# Designing a minibinder against a Lachnospiraceae MerR family regulator

The site on this MerR family transcriptional regulator from Lachnospiraceae posed a mixed chemical problem. Arginines, tyrosines, histidines and asparagines shared a surface of helices and loop, so a binder had to accommodate positive charge, aromatic rings and hydrogen-bonding groups at once.

Target sequence: MKLNVLETSKKLNMSPHTIRYYTNVGLVPSLEYDEHGNRVFDGDDLNWLLCARFLRESGMPVAQVKHYFSLCQQGDSTIQERFDILLKLQEQTEGELKQIQRRADCINNKIEHCRRILARQIPDDCNPIYWPADSLN

Starting binder, 94 residues: SSVDEDELVEELLEALDRVGFDVDRSSVRRFVRRLLRIFRELKRAGRLTVDNFINYAADAFVEELGVDEDDPNIDEIMVAGHQFSDDVLDRLLS

A model of the two together, with the target as the first chain:
């Protein structure tokens, strides 16, 4: 049974605009159009859309998702290559998480320091107007 | 039947601002004008469908606005463009 974009949108709980974007950039390898130019989706196409959403929301670039899907279509012989792609994505995602954590820690420290300034426990020493200009001579 | 080009330009500028895509007004106006031309050409050729219109509109969106495929917000930018084009089509058909 074939679905149109709106029916697919309801079934997957996925915006029709996201579905159209993903199909436009080639993330549904077996996509067909009817004689009027409308997209028609079968069960395999819905699976591609769900996987595309997951990979795209995980930060995988469109070109890499297309490559990953081409490897999927080749079957079991590409399992190692697909795993290596996911490991690289994991490494990138973990790196981004660490950077966000460092920023949060920095701001938390500045907040705690500023609380001590507001409580008059220390001077306003984080204000650049009070810093020495010794590094300029 | 008349669609206010200035209103469409402002609506798209606002939508793109919400997703953090910085774009100039003249580029947005070129896209809006091209979008209206796509509608007329597809209608005259008897090929007007939502999917046909959106496909040509998406290409025009990338080209006229200079959308970078490597933009970290690319999905949000492109979805906003698709939604705007769909909204315009609805107005043109109403």
């Amino acid at each position: 049974m074939k679905l149109n974009v709106l029916e697919t949108s309801k079934k997957l709980n996925m915006s029709p605009h996201t579905i159209r974007y993903y199909t436009n950039v080639g993330l549904v390898p077996s996509l067909e159009y009817d004689e009027h130019g409308n997209r028609v989706f079968d069960g395999d196409d819905l699976n591609w859309l769900l996987c595309a959403r997951f990979l795209r929301e995980s930060g995988m670039p469109v070109a890499q998702v297309k490559h990953y899907f081409s490897l999927c279509q080749q079957g079991d012989s590409t399992i190692q290559e697909r795993f290596d792609i996911l490991l690289k994505l994991q490494e990138q995602t973990e790196g981004e998480l660490k950077q966000i954590q460092r920023r949060a820690d920095c701001i938390n420290n500045k907040i705690e320091h500023c609380r001590r300034i507001l409580a008059r426990q220390i001077p306003d020493d984080c204000n650049p107007i009070y810093w020495p200009a010794d590094s300029l001579n | 039947s008349s669609v206010d080009e200035d209103e469409l330009v402002e609506e798209l500028l606002e939508a793109l601002d919400r997703v953090g895509f910085d774009v100039d007004r003249s580029s947005v106006r070129r896209f809006v004008r091209r979008l209206l031309r796509i509608f007329r050409e597809l209608k005259r050729a008897g090929r007007l469908t939502v999917d046909n219109f959106i496909n040509y509109a998406a290409d025009a969106f990338v080209e006229e606005l200079g959308v970078d495929e490597d933009d970290p917000n690319i999905d949000e930018i492109m979805v906003a463009g698709h939604q705007f084009s769909d909204d315009v089509l609805d107005r043109l058909l109403s």

All structures and binding outcomes here were predicted by computer, and none was measured. Each variant was built on the running best, initially the starting binder, and compared with it.

## The binder's aspartates and the target's arginines

The first variant changed D to Y at position 75, in binder helix 4. The aspartate had formed a salt bridge with target R56, and it lay against target Y21 and hydrogen-bonded to it. Computed binding went down sharply. No reliable pose emerged, perhaps because a bulky, neutral ring could not replace a carboxylate beside an arginine.

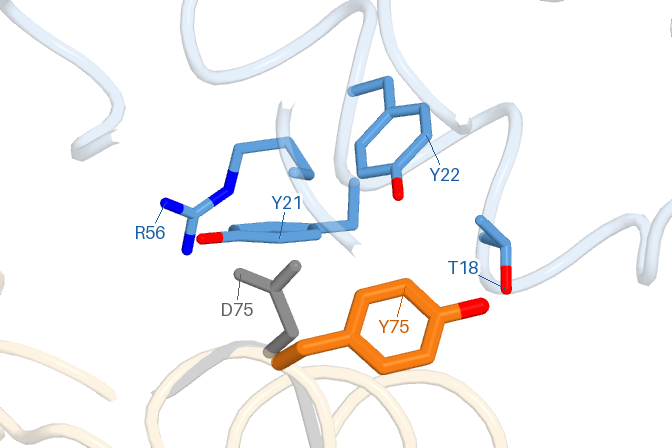
D to Y at position 75, laid onto the earlier pose near target T18, Y21, Y22 and R56, with the old side chain gray, the new one orange and target residues blue. Each close-up shows one of several predicted models, with close polar atoms joined by dashes; only those that persist from model to model count as bonds in the text.

The next combined D to V at position 51, in helix 3, with Q to N at position 83, in helix 4. D51 had salt-bridged target R20 and R39, touched N38 and hydrogen-bonded to the R39 backbone, while Q83 rested against target H17. The predicted effect was strongly negative, and the binder could not be placed with confidence. Losing the charge at 51 was a plausible cause, though neither mutation was tested alone.

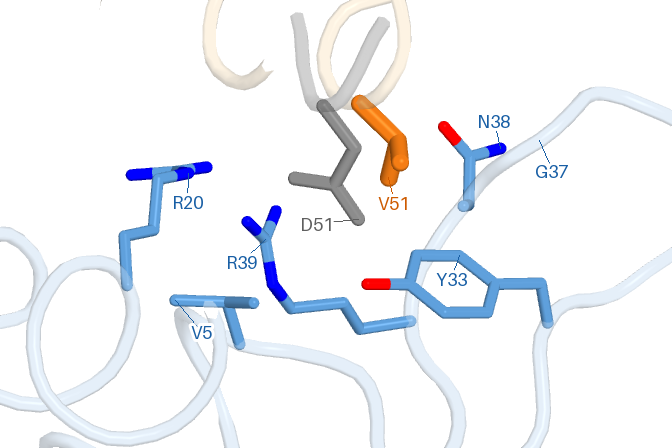
D to V at position 51, overlaid on the earlier pose beside target R20, N38 and R39.

D to V at position 75 put a small hydrophobic group where the aspartate had met target Y21 and R56. Computed binding fell steeply, again without a dependable pose. Since both a large and a small neutral residue fared poorly, the missing carboxylate seemed a likelier explanation than size.

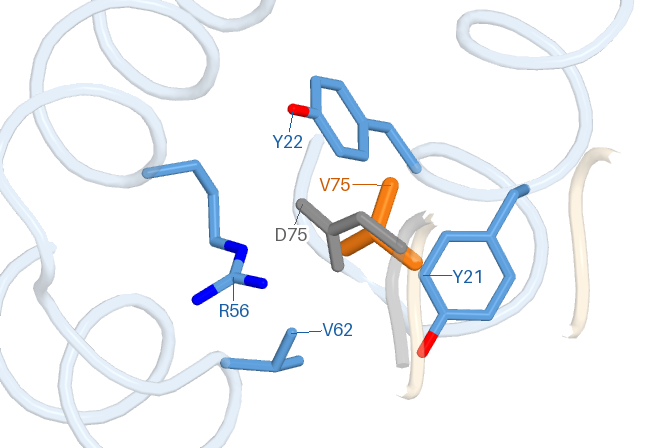
D to V at position 75, with target Y21, Y22 and R56.

## Helix 3 beside target R20, N24 and R39

V to I at position 50 came with A to T at position 58. Binder V50 had only grazed target R20, as A58 had target N24. The predicted effect was negative, and the pose was uncertain. Both mutations added bulk and may have crowded the interface, but their effects could not be separated.

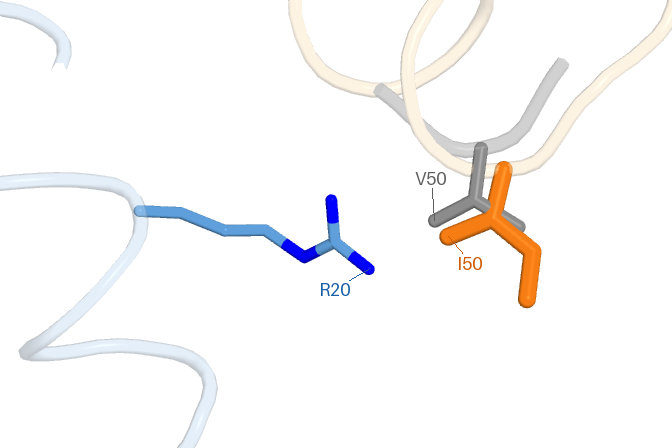
V to I at position 50, next to target R20.

N to D at position 55 replaced an amide that had hydrogen-bonded to target R39. Computed binding went up, and this variant became the running best. D55 formed a salt bridge with R39, although binder H82 lost a hydrogen bond to target N24. Aspartate has nearly the shape of asparagine, so it probably added charge attraction without needing more room.

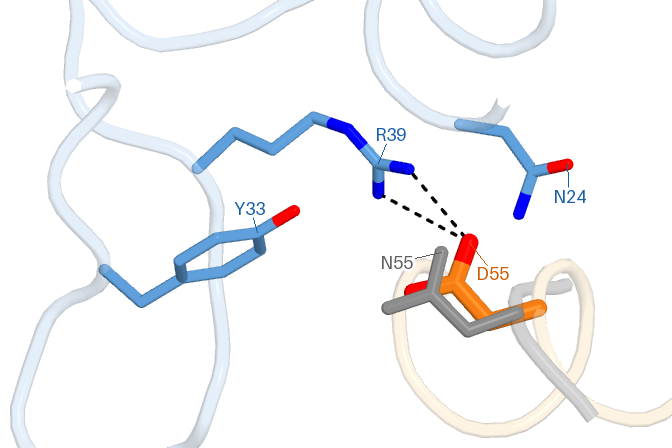
N to D at position 55, with target N24, Y33 and R39.

## Helix 4 at target H17 and R56

Binder D86 had leaned against target H17. With D to S at position 86, computed binding stayed about level, and the running best was kept. The serine hardly reached H17, which suggested that neither close contact nor negative charge was essential here.

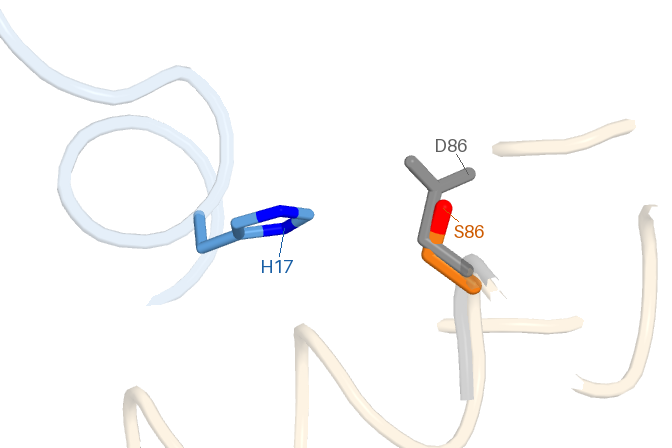
D to S at position 86, beside target H17.

D to E at position 75 lengthened the acid that had engaged target Y21 and R56. The predicted effect was roughly neutral, so the aspartate stayed. E75 kept the R56 salt bridge, touched Y21, Y22 and R56, and hydrogen-bonded to Y22 instead of Y21, while binder V79 lost contact with target T18. Alongside the tyrosine and valine results, this pointed to charge as the main requirement.

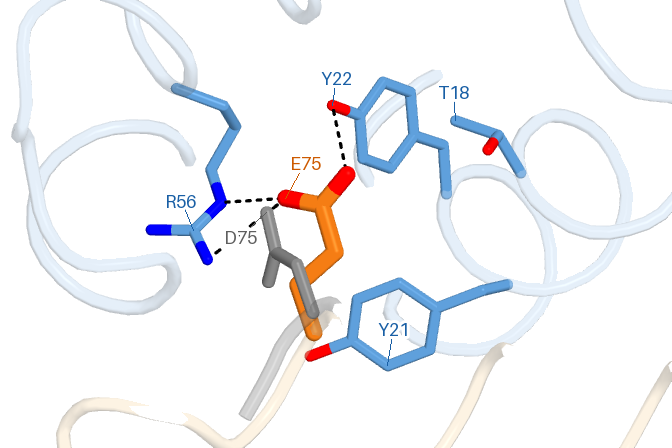
D to E at position 75, among target T18, Y21, Y22 and R56.

Another variant at the contact with target H17 changed D to L at position 86. Computed binding dropped a long way, leaving no trustworthy pose. Serine had shown the charge to be dispensable, so leucine's hydrophobic bulk was the more likely problem.

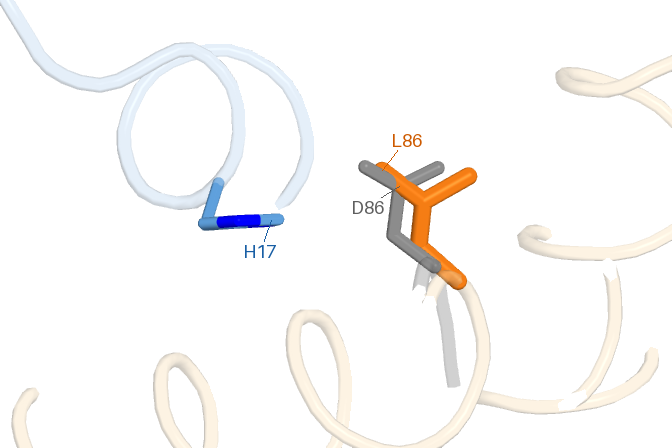
D to L at position 86, beside target H17.

## The flanks of helices 3 and 4

A to E at position 58 enlarged a residue that had just brushed target N24. The predicted effect was strongly negative. Yet E58 lay against N24 and hydrogen-bonded to it, and binder D55 also gained a hydrogen bond to N24. These contacts did not explain the loss, though fitting a long polar side chain here may have cost more than it returned.

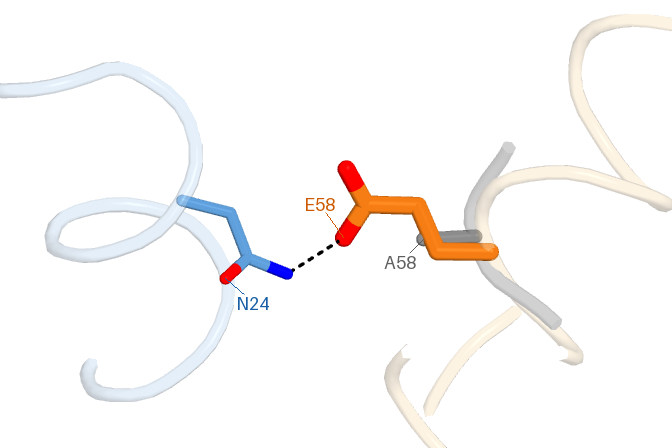
A to E at position 58, next to target N24.

Binder V50 had made only marginal contact with target R20. When it was mutated, V to W at position 50, computed binding went down. The tryptophan merely skimmed target R20 and N38, so its large ring apparently found no surface to settle against.

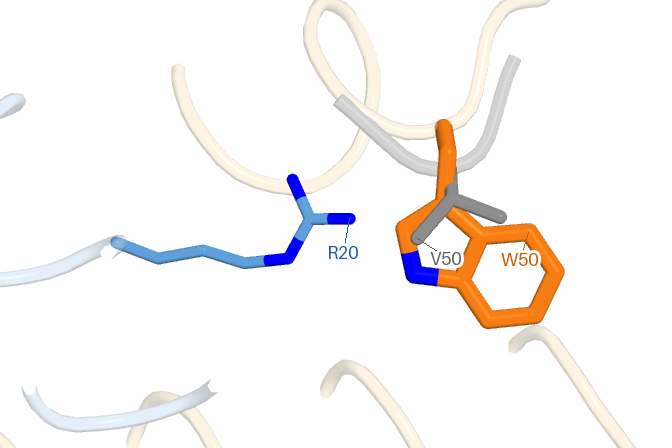
V to W at position 50, near target R20.

D to Y at position 55 was paired with V to S at position 79. D55 had held the salt bridge to target R39, and V79 had sat against target H17 and T18. The predicted effect was heavily negative, with no well-defined pose. Losing either the charge or the hydrophobic side chain could have been responsible.

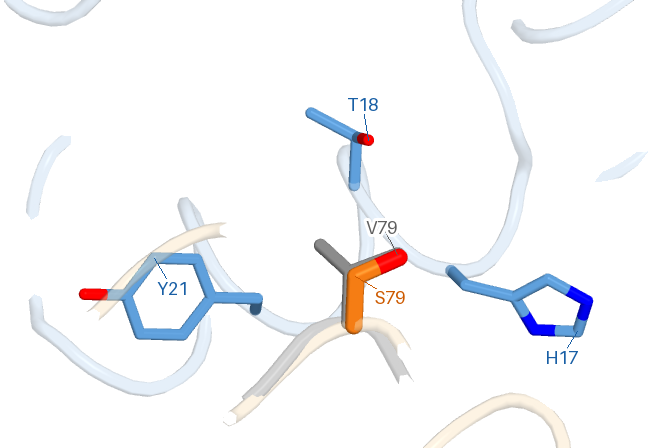
V to S at position 79, superimposed on the earlier pose near target H17, T18 and Y21.

V to Q at position 79 altered the same contact with target H17 and T18, this time alone. Computed binding went far down. Q79 hydrogen-bonded to T18, and the hydrogen bond from binder D75 moved from target Y21 to Y22. A compact nonpolar residue probably suited this spot better than a polar one.

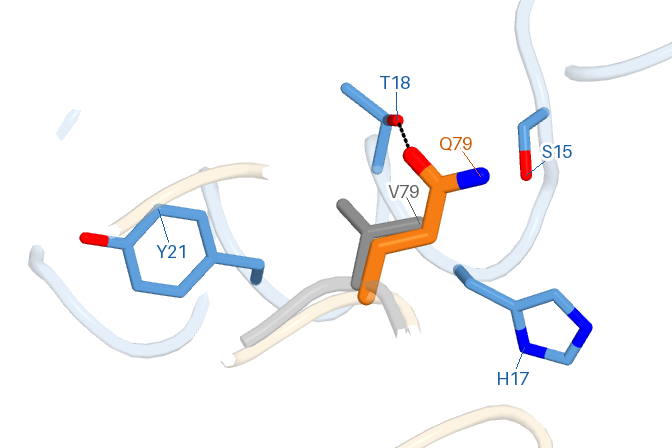
V to Q at position 79, with target S15, H17, T18 and Y21.

A to Q at position 58 put a neutral amide in place of the methyl group at the edge of target N24. The predicted effect was large and negative. Like glutamate, Q58 touched N24 and hydrogen-bonded to it. The similar outcomes implicated side-chain size more than charge.

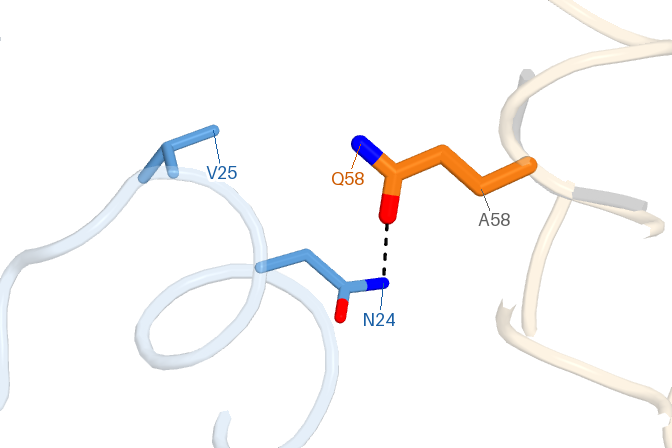
A to Q at position 58, beside target N24 and V25.

## The face around target H17, R20 and Y21, and nearby positions

One variant joined H to Y at position 82 with Q to I at position 83. Binder H82 had nestled against target H17, R20 and Y21, and Q83 against H17. The predicted effect was positive, and both mutations entered the running best. Y82 and I83 kept the same partners, while binder V79 lost its contacts with target H17 and T18. A larger ring and a nonpolar neighbor may have covered this patch better, but neither could be credited alone.

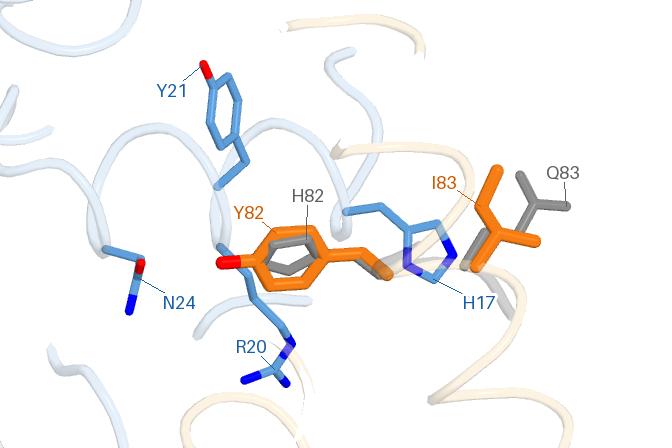
H to Y at position 82 and Q to I at position 83, with target H17, R20, Y21 and N24.

L to K at position 36 changed a residue in binder helix 2 that had no persistent contact with the target. Computed binding was essentially unchanged, and the mutation was not kept. The lysine also stayed clear of the target, which probably explained the indifference.

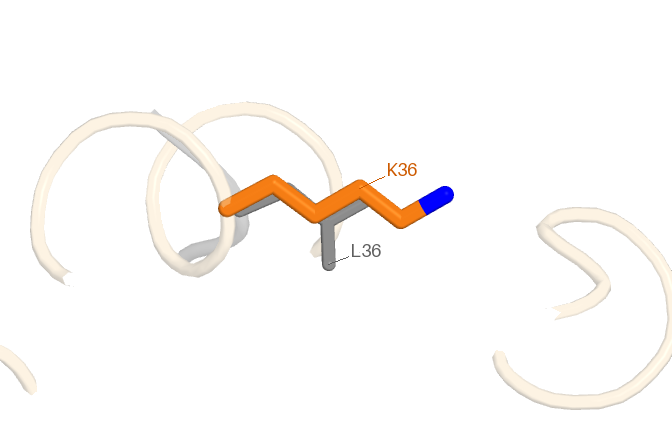
L to K at position 36, with no target residue close enough to be drawn.

D to E at position 55 was combined with Y to E at position 82. D55 had paired with target R39, and Y82 had contacted target H17, R20 and Y21. Computed binding declined steeply, and no pose could be assigned reliably. Removing the ring was the more drastic chemical change, but the longer acid at 55 may also have fitted poorly.

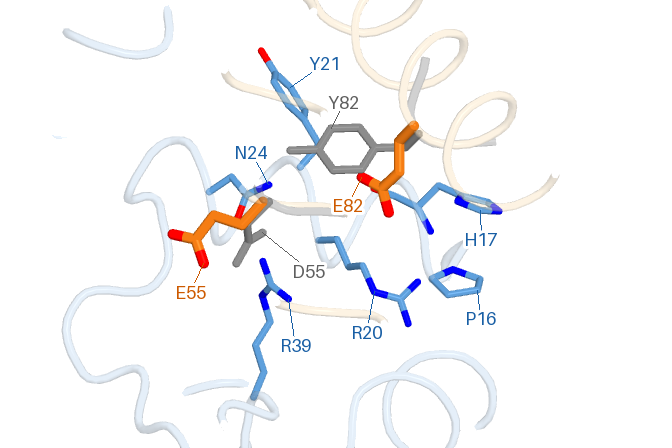
Y to E at position 82 and D to E at position 55, with target H17, R20, Y21, N24 and R39.

Next came D to E at position 75 with Y to F at position 82. D75 had engaged target Y21 and R56, and Y82 the patch of target H17, R20 and Y21. The predicted effect was negative. E75 kept the salt bridge, touched both target tyrosines and hydrogen-bonded to Y22, while F82 retained the ring's partners and added N24. Glutamate had been neutral in an earlier background, which cast some suspicion on the missing hydroxyl, although the contacts revealed no role for it.

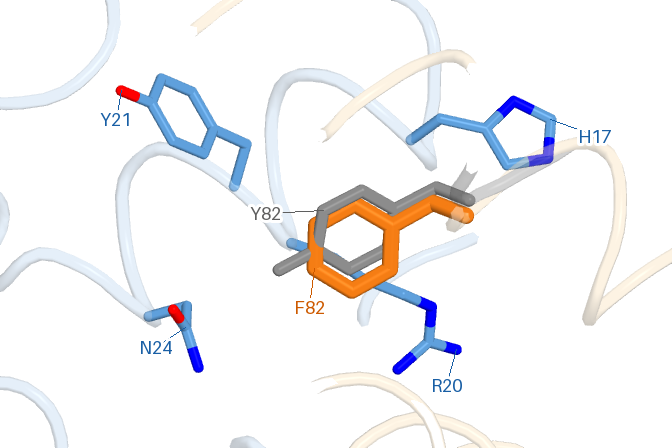
Y to F at position 82, against target H17, R20, Y21 and N24.

I to T at position 54 shortened a helix 3 side chain that had pressed against target R20. Computed binding rose, making this the running best. T54 scarcely touched R20, but binder V50 now lay against that arginine and binder V79 against target Y21. The smaller, more polar residue may have let its neighbors settle closer.

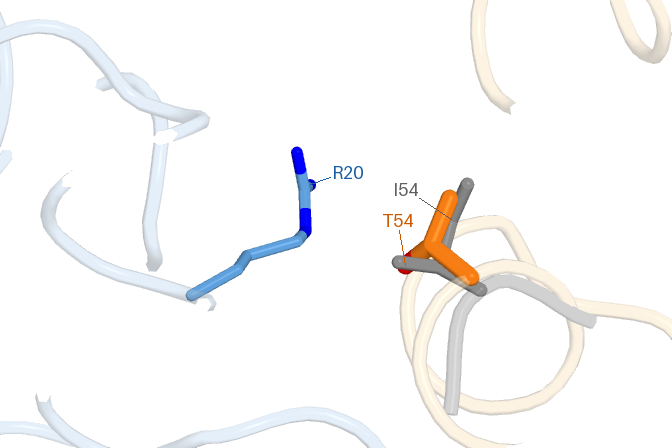
I to T at position 54, beside target R20.

D to E at position 51 accompanied D to E at position 75. D51 had bridged target R20 and R39, touched N38 and hydrogen-bonded to the R39 backbone, while D75 had engaged target Y21 and R56. Computed binding went down. The salt bridges survived, and E75 again hydrogen-bonded to target Y22, but E51 lacked the backbone hydrogen bond. Also lost were the contacts of binder T49 with target N38 and binder V50 with target R20, and the hydrogen bond from binder N52 to the target H36 backbone. The longer acid at 51 may have pushed the target's loop away, though it was not tested alone.

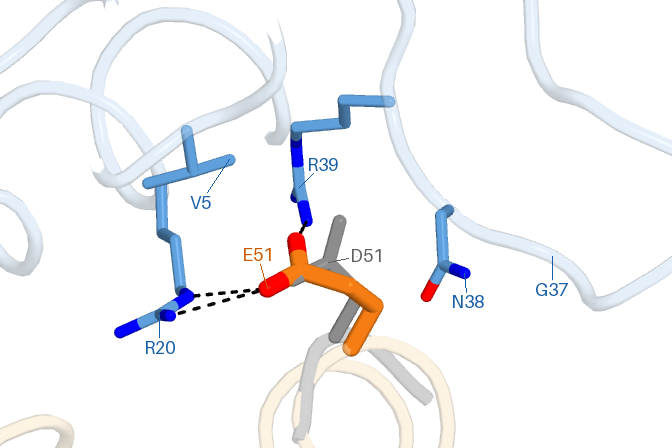
D to E at position 51, with target V5, R20, G37, N38 and R39.

## The whole interface

The best design overall carried N to D at position 55, H to Y at position 82, Q to I at position 83 and I to T at position 54. Its computed binding was far above that of the starting binder, and its interface was predicted with confidence.

Final sequence: SSVDEDELVEELLEALDRVGFDVDRSSVRRFVRRLLRIFRELKRAGRLTVDNFTDYAADAFVEELGVDEDDPNIDEIMVAGYIFSDDVLDRLLS

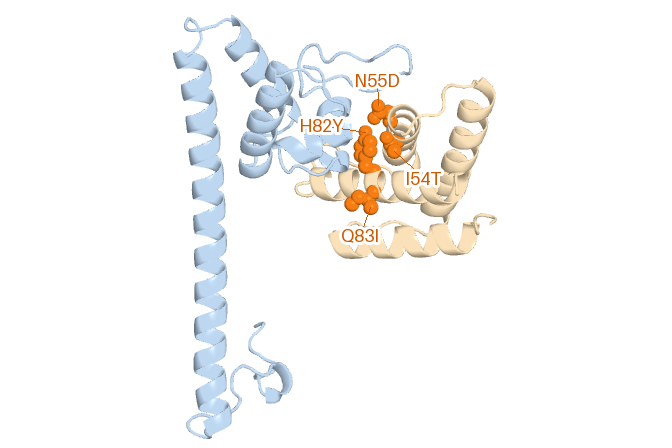
The final complex, with the target pale blue, the binder pale orange and side chains that differ from the start as orange spheres.

The predictions favored acids facing the target's arginines: binder D51 at R20 and R39, D55 at R39, and D75 at R56. Position 75 tolerated glutamate as a single mutation, whereas longer acids at 51 and 55 appeared only in pairs that lowered computed binding. On helix 4, they favored a tyrosine at 82 against target H17, R20 and Y21, together with I83 at H17, and nonpolar M78 and V79 at Y21.

Around these positions, the predictions favored small side chains: valine at 50, threonine at 54, alanine at 58, and aspartate or serine at 86. They disfavored neutral replacements for the acid at 75, polar residues at 79, tryptophan at 50, leucine at 86, and long side chains at 58, even those that gained a hydrogen bond to the target.